# Substitutions in a Nanobody Designed Against a Methyltransferase

The target is a methyltransferase family protein from Halobacteroidaceae, possibly a single domain of it. Its site is a largely helical surface, edged by loops, where polar and charged side chains lie beside hydrophobic ones. The binder is a nanobody of 112 residues. All structures and outcomes here are computed predictions, not assay measurements.

Target sequence: MKFYQQFSHYYDDIFFFKQEKLNFLKSNLPDQGKVLDVATGTGTYALALAQASYQVTGIDLSSKMLKIAKRKAAKEKLAVDFKQADMKEVDHLSLANDFNLISCIGNSLVHLDNKVEIKSVLEKLFNLLTSNGKLVLQIVNYDRILEKEITELPTITNQVANVKLIRQYEFKDNKVDFKTTLKTPEGEFNNSVLLYPLKSKELRKILEEVGFRKINFYGSFDFRDYKPLTSFPLVVKASK

Starting nanobody: EVQLVESGGGLVQAGGSLRLSCVASGIDVATYELAWYRQPPGNERDWVATIVLFQTRYADSVKGRFTVSRDNAKNTLYLQMNSLEPEDTATYYCWDDYNKIWGQGTLVTVSS

Predicted starting complex, target first:
């Protein structure tokens, strides 16, 4: 039994497509613009952008996730270039420096070990953008999590698929241990991963040091202002 | 502003076919959750079919006879209606689920 097998199989039953998230991404693109979707997972937004006629490359570390993404692309007759890659080594993929948008959403950036790695990845992404290209990031609002010592996020439930994802935090020195329990028709599966709880001021400083301009923080993909103590996510838009 | 304009309704004999169109502006038909509803005379609106991203769903009463589709280049949603029955007589409406916007409707009359 394997958490990753079950998680990838039920991923789309847990995390639904949201039109407002796609609208946020599209707001950064010229007609038929070029997109790199980092940590693309099962390709939900990469495929939605391709359906909307953008040129999309998706990368993810997980071959299991990409197998699902490629199967979805083939079924829908969509051309998305899915590559297995660690975001830390994105500069080894021989990608052109001409992306209009690079997206890294779904809280993936905080899986990196520390600020040095985060900055290194953001430098590589900066270099892949065209002039005036945009970076969109989304992470959990760790300002709120840390300040209010929040130990549990809302459980995600899909009653039709009979799937639940329980999400808990344990605080460990300068990390958070993100503990998940996935309940499916096949059983109960547990996972634990250490996250770097990146605060908003740290992220702004890193983005400025890399060279990003027009750095805007939002509290959701509907463009509302970010509020450190109340917003659920931190959504970032920045320009090269 | 979002606008949905239906067309293609009319009078058809039972067993016949019609294709309805819903031309959208202000949204991208390629990705938005869009649906067809119908309102029989003197009745409430009933769900007919939904398309969202890559999935389609149909009411049991129309499965196998109706097909929802779209043409992204024309920003148009379609409803292909085959094997029409008098019970399919209704005003048909296009629905944008994100913005909660109805079209003005197009009347389909199926004679026996």
């Amino acid at each position: 039994m394997k958490f990753y097998q079950q998680f990838s199989h039920y991923y789309d039953d847990i995390f639904f497509f949201k039109q407002e998230k796609l609208n946020f991404l599209k707001s950064n693109l010229p007609d038929q613009g070029k997109v790199l979707d980092v940590a693309t997972g099962t390709g939900t937004y990469a495929l939605a952008l391709a359906q909307a006629s953008y040129q999309v490359t998706g990368i993810d570390l997980s071959s299991k996730m990409l197998k699902i993404a490629k199967r979805k692309a083939a079924k829908e007759k969509l051309a998305v270039d899915f590559k297995q890659a660690d975001m830390k080594e994105v500069d080894h993929l021989s990608l052109a420096n001409d992306f209009n948008l690079i997206s890294c959403i779904g809280n993936s950036l905080v899986h990196l070990d520390n600020k040095v790695e985060i900055k290194s990845v953001l430098e590589k992404l900066f270099n892949l953008l065209t002039s005036n290209g945009k970076l969109v990031l989304q992470i959990v609002n760790y300002d709120r999590i840390l300040e209010k010592e929040i130990t549990e996020l809302p459980t995600i439930t899909n009653q039709v698929a009979n799937v639940k994802l329980i999400r808990q935090y344990e605080f460990k020195d300068n990390k958070v241990d993100f503990k998940t329990t996935l309940k499916t028709p096949e059983g109960e599966f547990n996972n634990s991963v250490l996250l770097y709880p990146l605060k908003s001021k740290e992220l702004r400083k890193i983005l400025e040091e890399v060279g990003f301009r027009k750095i805007n923080f939002y509290g959701s993909f509907d463009f509302r202002d970010y509020k450190p103590l109340t917003s659920f996510p931190l959504v970032v838009k920045a320009s090269k | 502003e979002v606008q949905l304009v239906e067309s293609g309704g009319g009078l058809v004999q039972a067993g016949g076919s019609l294709r309805l169109s819903c031309v959208a502006s202000g949204i991208d038909v390629a990705t938005y959750e869009l649906a067809w509803y119908r309102q029989p005379p003197g009745n409430e609106r009933d769900w007919v079919a939904t398309i969202v991203l890559f999935q389609t769903r149909y009411a049991d009463s129309v499965k196998g006879r109706f097909t929802v589709s779209r043409d992204n280049a024309k920003n148009t949603l379609y409803l292909q209606m085959n094997s029409l029955e008098p019970e399919d007589t209704a005003t048909y409406y296009c629905w944008d689920d994100y913005n909660k916007i109805w079209g003005q409707g197009t009347l389909v009359t199926v004679s026996s």

Residues are numbered sequentially along each chain, not by an antibody scheme. The nanobody uses all three binding loops: CDR1 meets target Q19, L22, N23, K26 and Q51; CDR2 meets target F17, L47, A48, Q51, E76 and L78; and CDR3 meets target Q19 and E20. Each trial modifies the incumbent, the best design so far, and is judged against it. Substitutions always refer to the nanobody.

## Trial 1: D28V+Y32F

In CDR1, D28 forms a salt bridge with target K26. Its neighbor Y32 packs against target Q19, hydrogen-bonds to it through the backbone, and also hydrogen-bonds to target N23. With D28V+Y32F, binding drops, per the model, and the starting design stays.

The variant has no reliable placement on the target. Valine removes a charge and phenylalanine a hydroxyl, so either could cost a polar interaction.

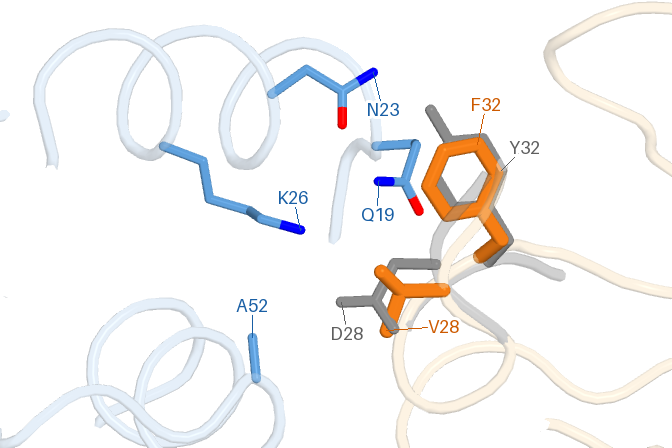
D28V+Y32F near target Q19, N23, K26 and A52, with old side chains gray, new ones orange and target residues blue. These views use one predicted model apiece and draw its polar contacts as dashes; a bond that most other predictions lack is treated as absent in the text.

## Trial 2: T31M

T31, in CDR1, hydrogen-bonds to target Q19 and packs against target L22 and Q51. As a result of T31M, predicted affinity decreases, and the substitution is discarded.

Methionine's contacts cannot be assigned with confidence. It is longer than threonine and lacks the hydroxyl, so it may fit poorly in this partly polar niche.

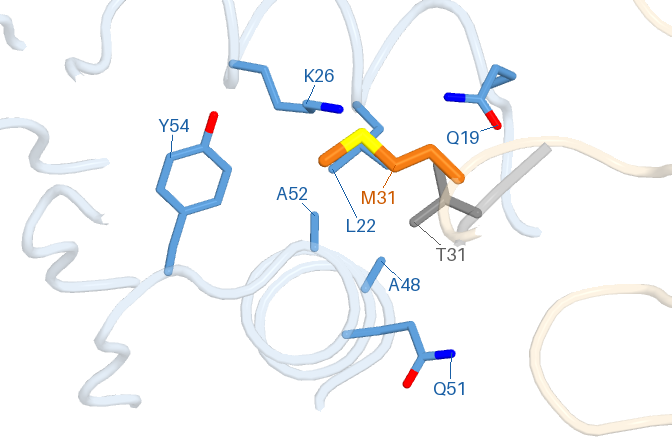
T31M, overlaid on the earlier design's pose, near target Q19, L22, Q51 and their neighbors.

## Trial 3: A30D

A30, also in CDR1, rests against target Q51 and hydrogen-bonds to it through the backbone. In the model, A30D appears to compromise binding, so alanine stays.

No dependable pose emerges. A backbone bond needs close approach, which a bulkier, charged side chain plausibly hinders.

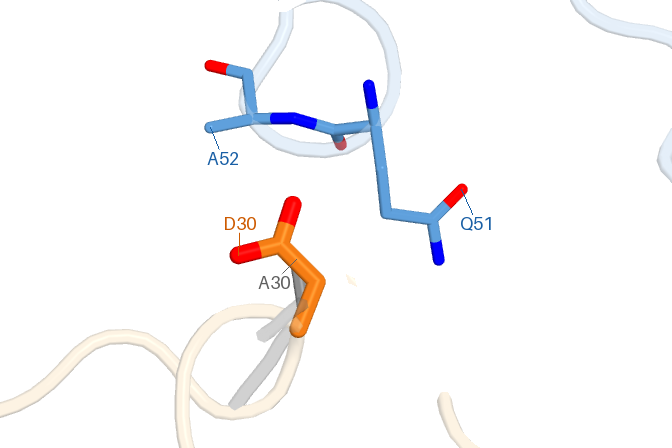
A30D, overlaid on the earlier design's pose, beside target Q51 and A52.

## Trial 4: E33Q

E33, in CDR1, has no consistent contact with the target. Following E33Q, predicted affinity increases greatly relative to the incumbent, and this variant replaces it.

Q33 makes a backbone hydrogen bond to target Q19, while nanobody Y32 loses its own. Exchanging one bond for another hardly explains so large a gain. Glutamine keeps glutamate's shape without its charge, and may let the loop settle more easily near a helix bearing target E20.

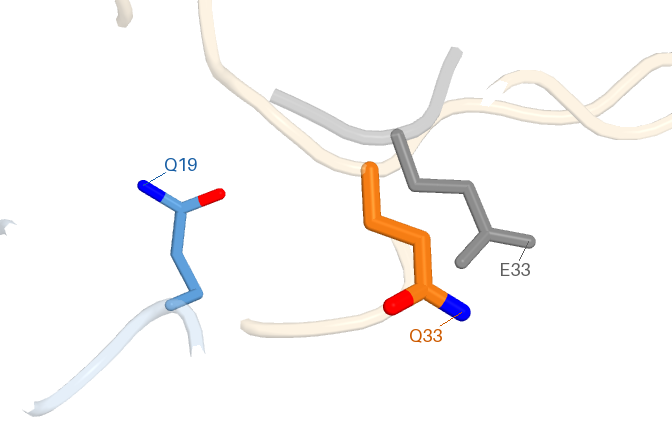
E33Q beside target Q19.

## Trial 5: Y32R

In the new incumbent, Y32 packs against target Q19 and hydrogen-bonds to target N23. The Y32R mutant shows sharply diminished predicted binding and is rejected.

Its position on the target is uncertain. Arginine can donate hydrogen bonds, but is flexible and charged. Together with trial 1, this suggests that the site favors tyrosine's combination of rigid ring and hydroxyl.

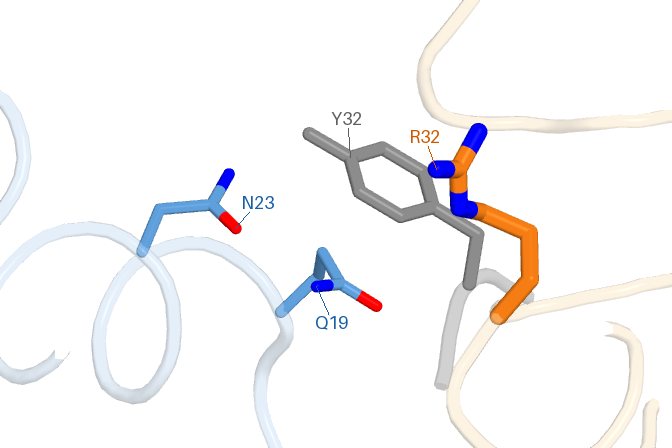
Y32R beside target Q19 and N23.

## Trial 6: T31Q+Y98Q

T31 lies against target L22 and Q51, and Y98, in CDR3, against target Q19 and E20. With T31Q+Y98Q, modelled binding falls steeply, and neither is kept.

The complex is too uncertain to show new contacts. Glutamine may be too long at 31, or a poor replacement for a flat ring at 98; the pair cannot distinguish these explanations.

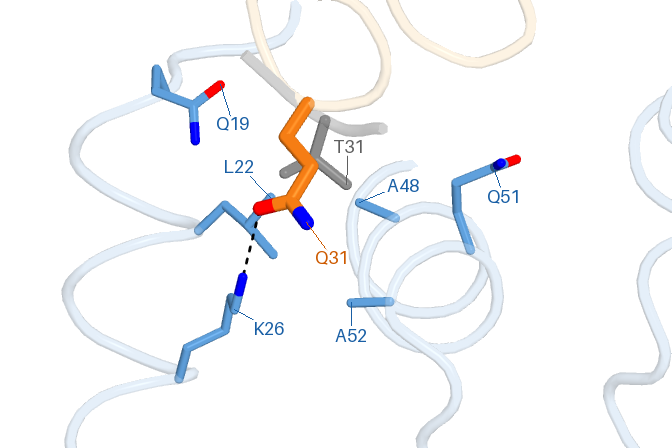
T31Q near target Q19, L22, Q51 and their neighbors.

## Trial 7: D28W+F54N

D28 pairs with target K26, while F54, in CDR2, packs among target L47, Q51, E76 and L78. As a result of D28W+F54N, computed affinity decreases greatly, leaving the incumbent in place.

No convincing arrangement is found. Tryptophan cannot form the salt bridge, and small, polar asparagine would cover the two leucines poorly. Either could be responsible.

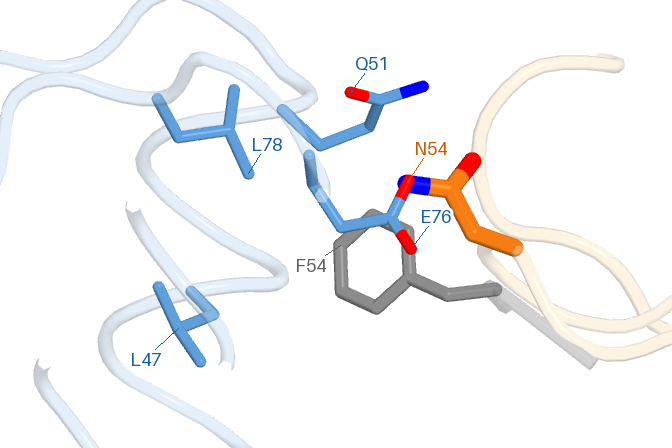
F54N, overlaid on the earlier design's pose, among target L47, Q51, E76 and L78.

## Trial 8: Y32N+Y98L

Nanobody Y32 and Y98 both touch target Q19, and reach target N23 and E20 respectively. In the model, Y32N+Y98L appears to compromise binding severely, and both tyrosines stay.

The variant docks unreliably. Asparagine retains polarity and leucine hydrophobicity, but neither offers the broad face that probably suits packing against Q19.

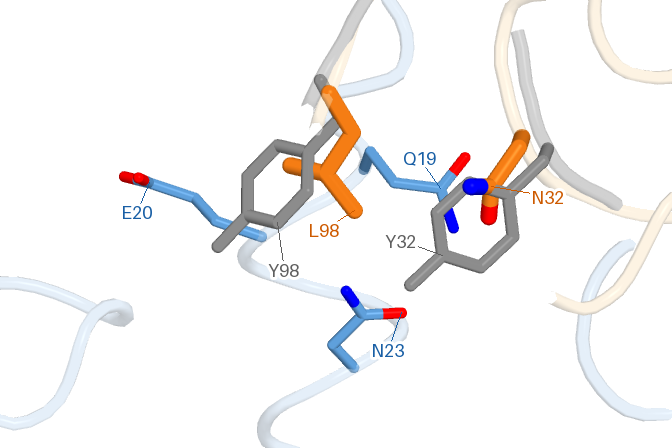
Y32N+Y98L, overlaid on the earlier design's pose, near target Q19, E20 and N23.

## Trial 9: T31V+Y32M+Y98I

These positions together cover target Q19, E20, L22, N23 and Q51. Following T31V+Y32M+Y98I, predicted affinity falls far below the incumbent's, and the set is dropped.

New contacts remain unresolved. Valine nearly matches threonine's shape, but the set removes three hydroxyls and two rings, perhaps leaving a surface too hydrophobic for these mostly polar partners.

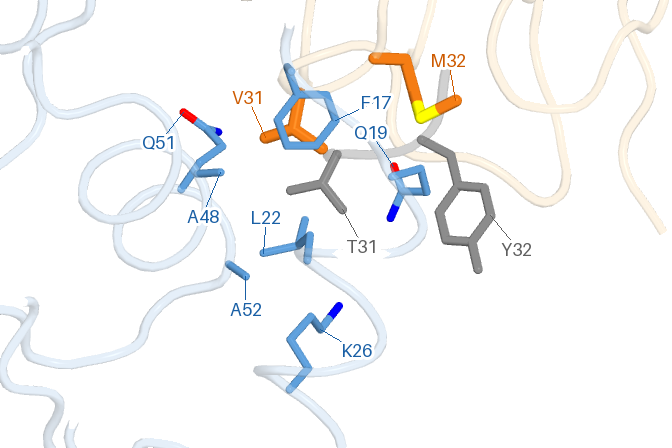
T31V+Y32M near target Q19, L22, Q51 and their neighbors.

## Trial 10: Y98K

Here Y98, which packs against target Q19 and E20, changes alone. The Y98K mutant has greatly diminished predicted binding and is not carried forward.

Lysine might in principle pair with E20, but no trustworthy pose supports this. As with glutamine, leucine and isoleucine, the likely cost is tyrosine's particular fit, which an opposite charge does not replace.

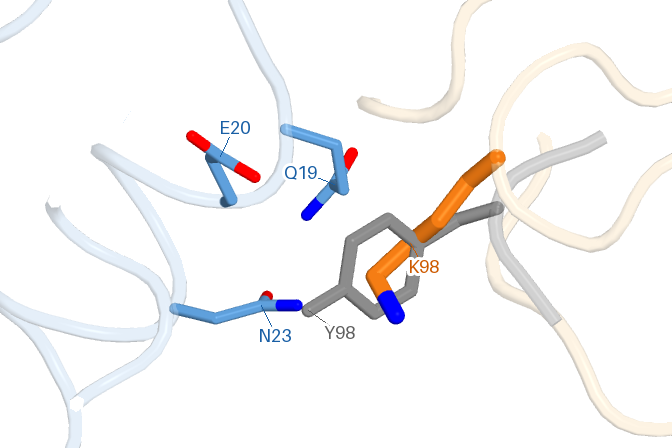
Y98K beside target Q19, E20 and N23.

## Trial 11: D28Y

D28, the partner of target K26, now changes alone. With D28Y, binding drops sharply, per the model, so aspartate remains.

The nanobody's placement becomes doubtful. Valine, tryptophan and tyrosine all remove the negative charge, and this isolated substitution gives the clearest reason to infer that the salt bridge matters.

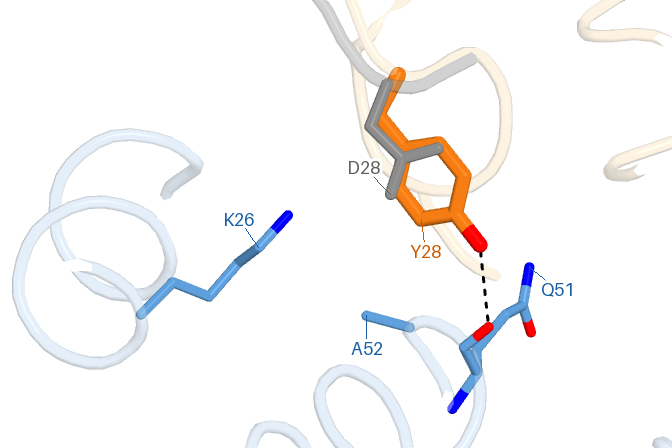
D28Y near target K26, Q51 and A52.

## Trial 12: T31S+Q55M+D97E

T31 packs against target L22 and Q51, whereas Q55 in CDR2 and D97 in CDR3 have no persistent target contacts. As a result of T31S+Q55M+D97E, predicted affinity decreases greatly, and the incumbent stands.

No pose is well supported. Serine keeps threonine's hydroxyl but loses a methyl group that may pack on L22. That makes T31S a suspect, though its companions cannot be excluded.

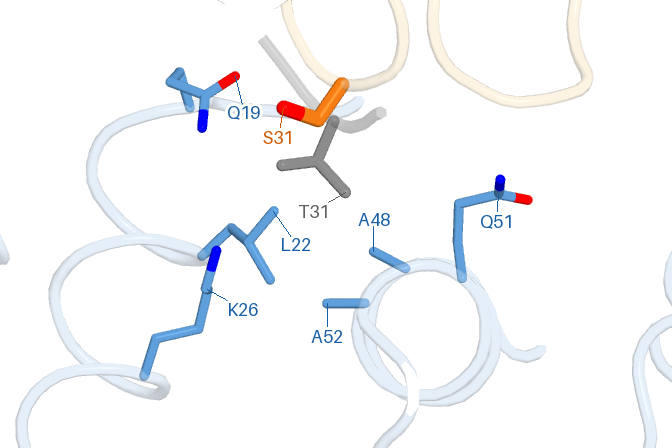
T31S near target Q19, L22, Q51 and their neighbors.

## Trial 13: T56I+D97E

Neither T56 in CDR2 nor D97 in CDR3 touches the target consistently. In the model, T56I+D97E appears to boost binding, and both join Q33 in a new incumbent.

I56 and E97 also lack lasting contacts, so the interface does not explain the gain, and neither can be credited alone. E97 is tolerated here, which shifts suspicion in trial 12 toward T31S or Q55M.

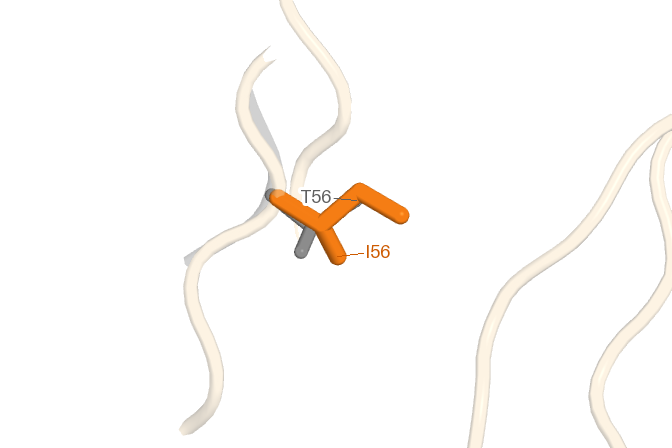
T56I, with no target residue close enough to be drawn.

## Trial 14: A30S+Q55T+N99D

A30 packs against target Q51 and bonds to it through the backbone; Q55 in CDR2 and N99 in CDR3 have no regular target partners. Following A30S+Q55T+N99D, predicted affinity increases over the incumbent's, and all three are adopted.

S30 preserves both interactions with Q51, T55 and D99 gain no stable contacts, and nanobody Y32 now also packs against target N23. Small, neutral serine seems to fit where aspartate does not, but the gain cannot be assigned to one substitution.

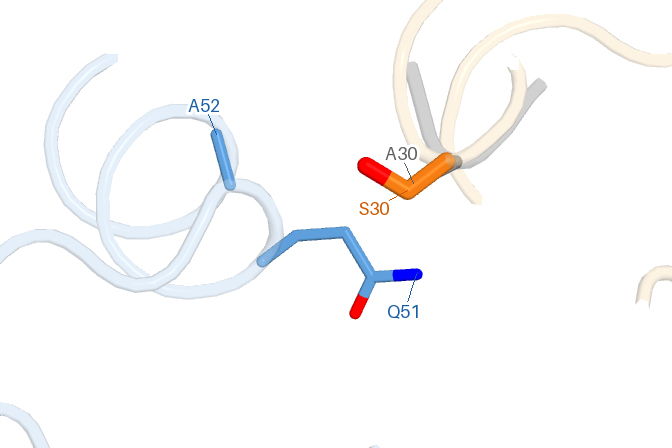
A30S beside target Q51 and A52.

## Trial 15: T31Y+F54W+Y98W

T31 now contacts target L22, Q51 and A52; F54 contacts target L47, Q51, E76 and L78; and Y98 contacts target Q19 and E20. The T31Y+F54W+Y98W mutant shows much diminished predicted binding and is set aside.

Its binding geometry is unresolved. Each side chain grows, so crowding is plausible, but the responsible position is unknown.

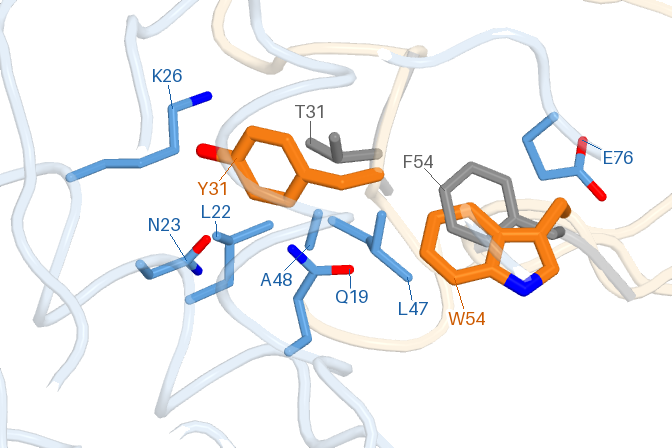
T31Y+F54W, overlaid on the earlier design's pose, near target Q19, L22, L47, E76 and their neighbors.

## The resulting design

The best design comes from trial 14 and carries A30S+E33Q+Q55T+T56I+D97E+N99D. It is predicted to bind far better than the start, with moderate confidence in the modelled interface.

Final nanobody: EVQLVESGGGLVQAGGSLRLSCVASGIDVSTYQLAWYRQPPGNERDWVATIVLFTIRYADSVKGRFTVSRDNAKNTLYLQMNSLEPEDTATYYCWDEYDKIWGQGTLVTVSS

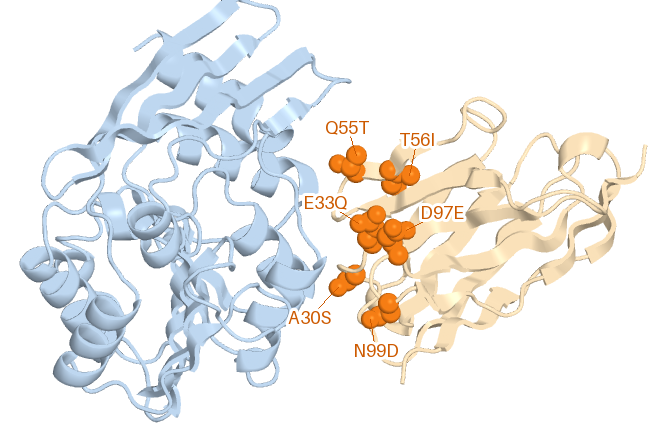
The final complex, with the target pale blue, the nanobody pale orange and side chains that differ from the start as orange spheres.

## What this target wants

In CDR1, the predictions favor aspartate at 28 opposite target K26, a small neutral residue at 30 against target Q51, and threonine at 31 against target L22, Q51 and A52. Around target Q19, they favor tyrosines at 32 and 98, reaching target N23 and E20 respectively, and neutral glutamine over glutamate at 33.

CDR2 supplies hydrophobic packing: V52 and L53 meet target F17, L53 also meets target A48, and F54 lies against target L47 and L78. The evidence here is thinner, since 52 and 53 are never varied and 54 never alone.

The predictions argue against removing the charge at 28, placing aspartate at 30, replacing T31 or either tyrosine, or enlarging several contact residues at once. They favor preserving these anchors and making modest substitutions around them.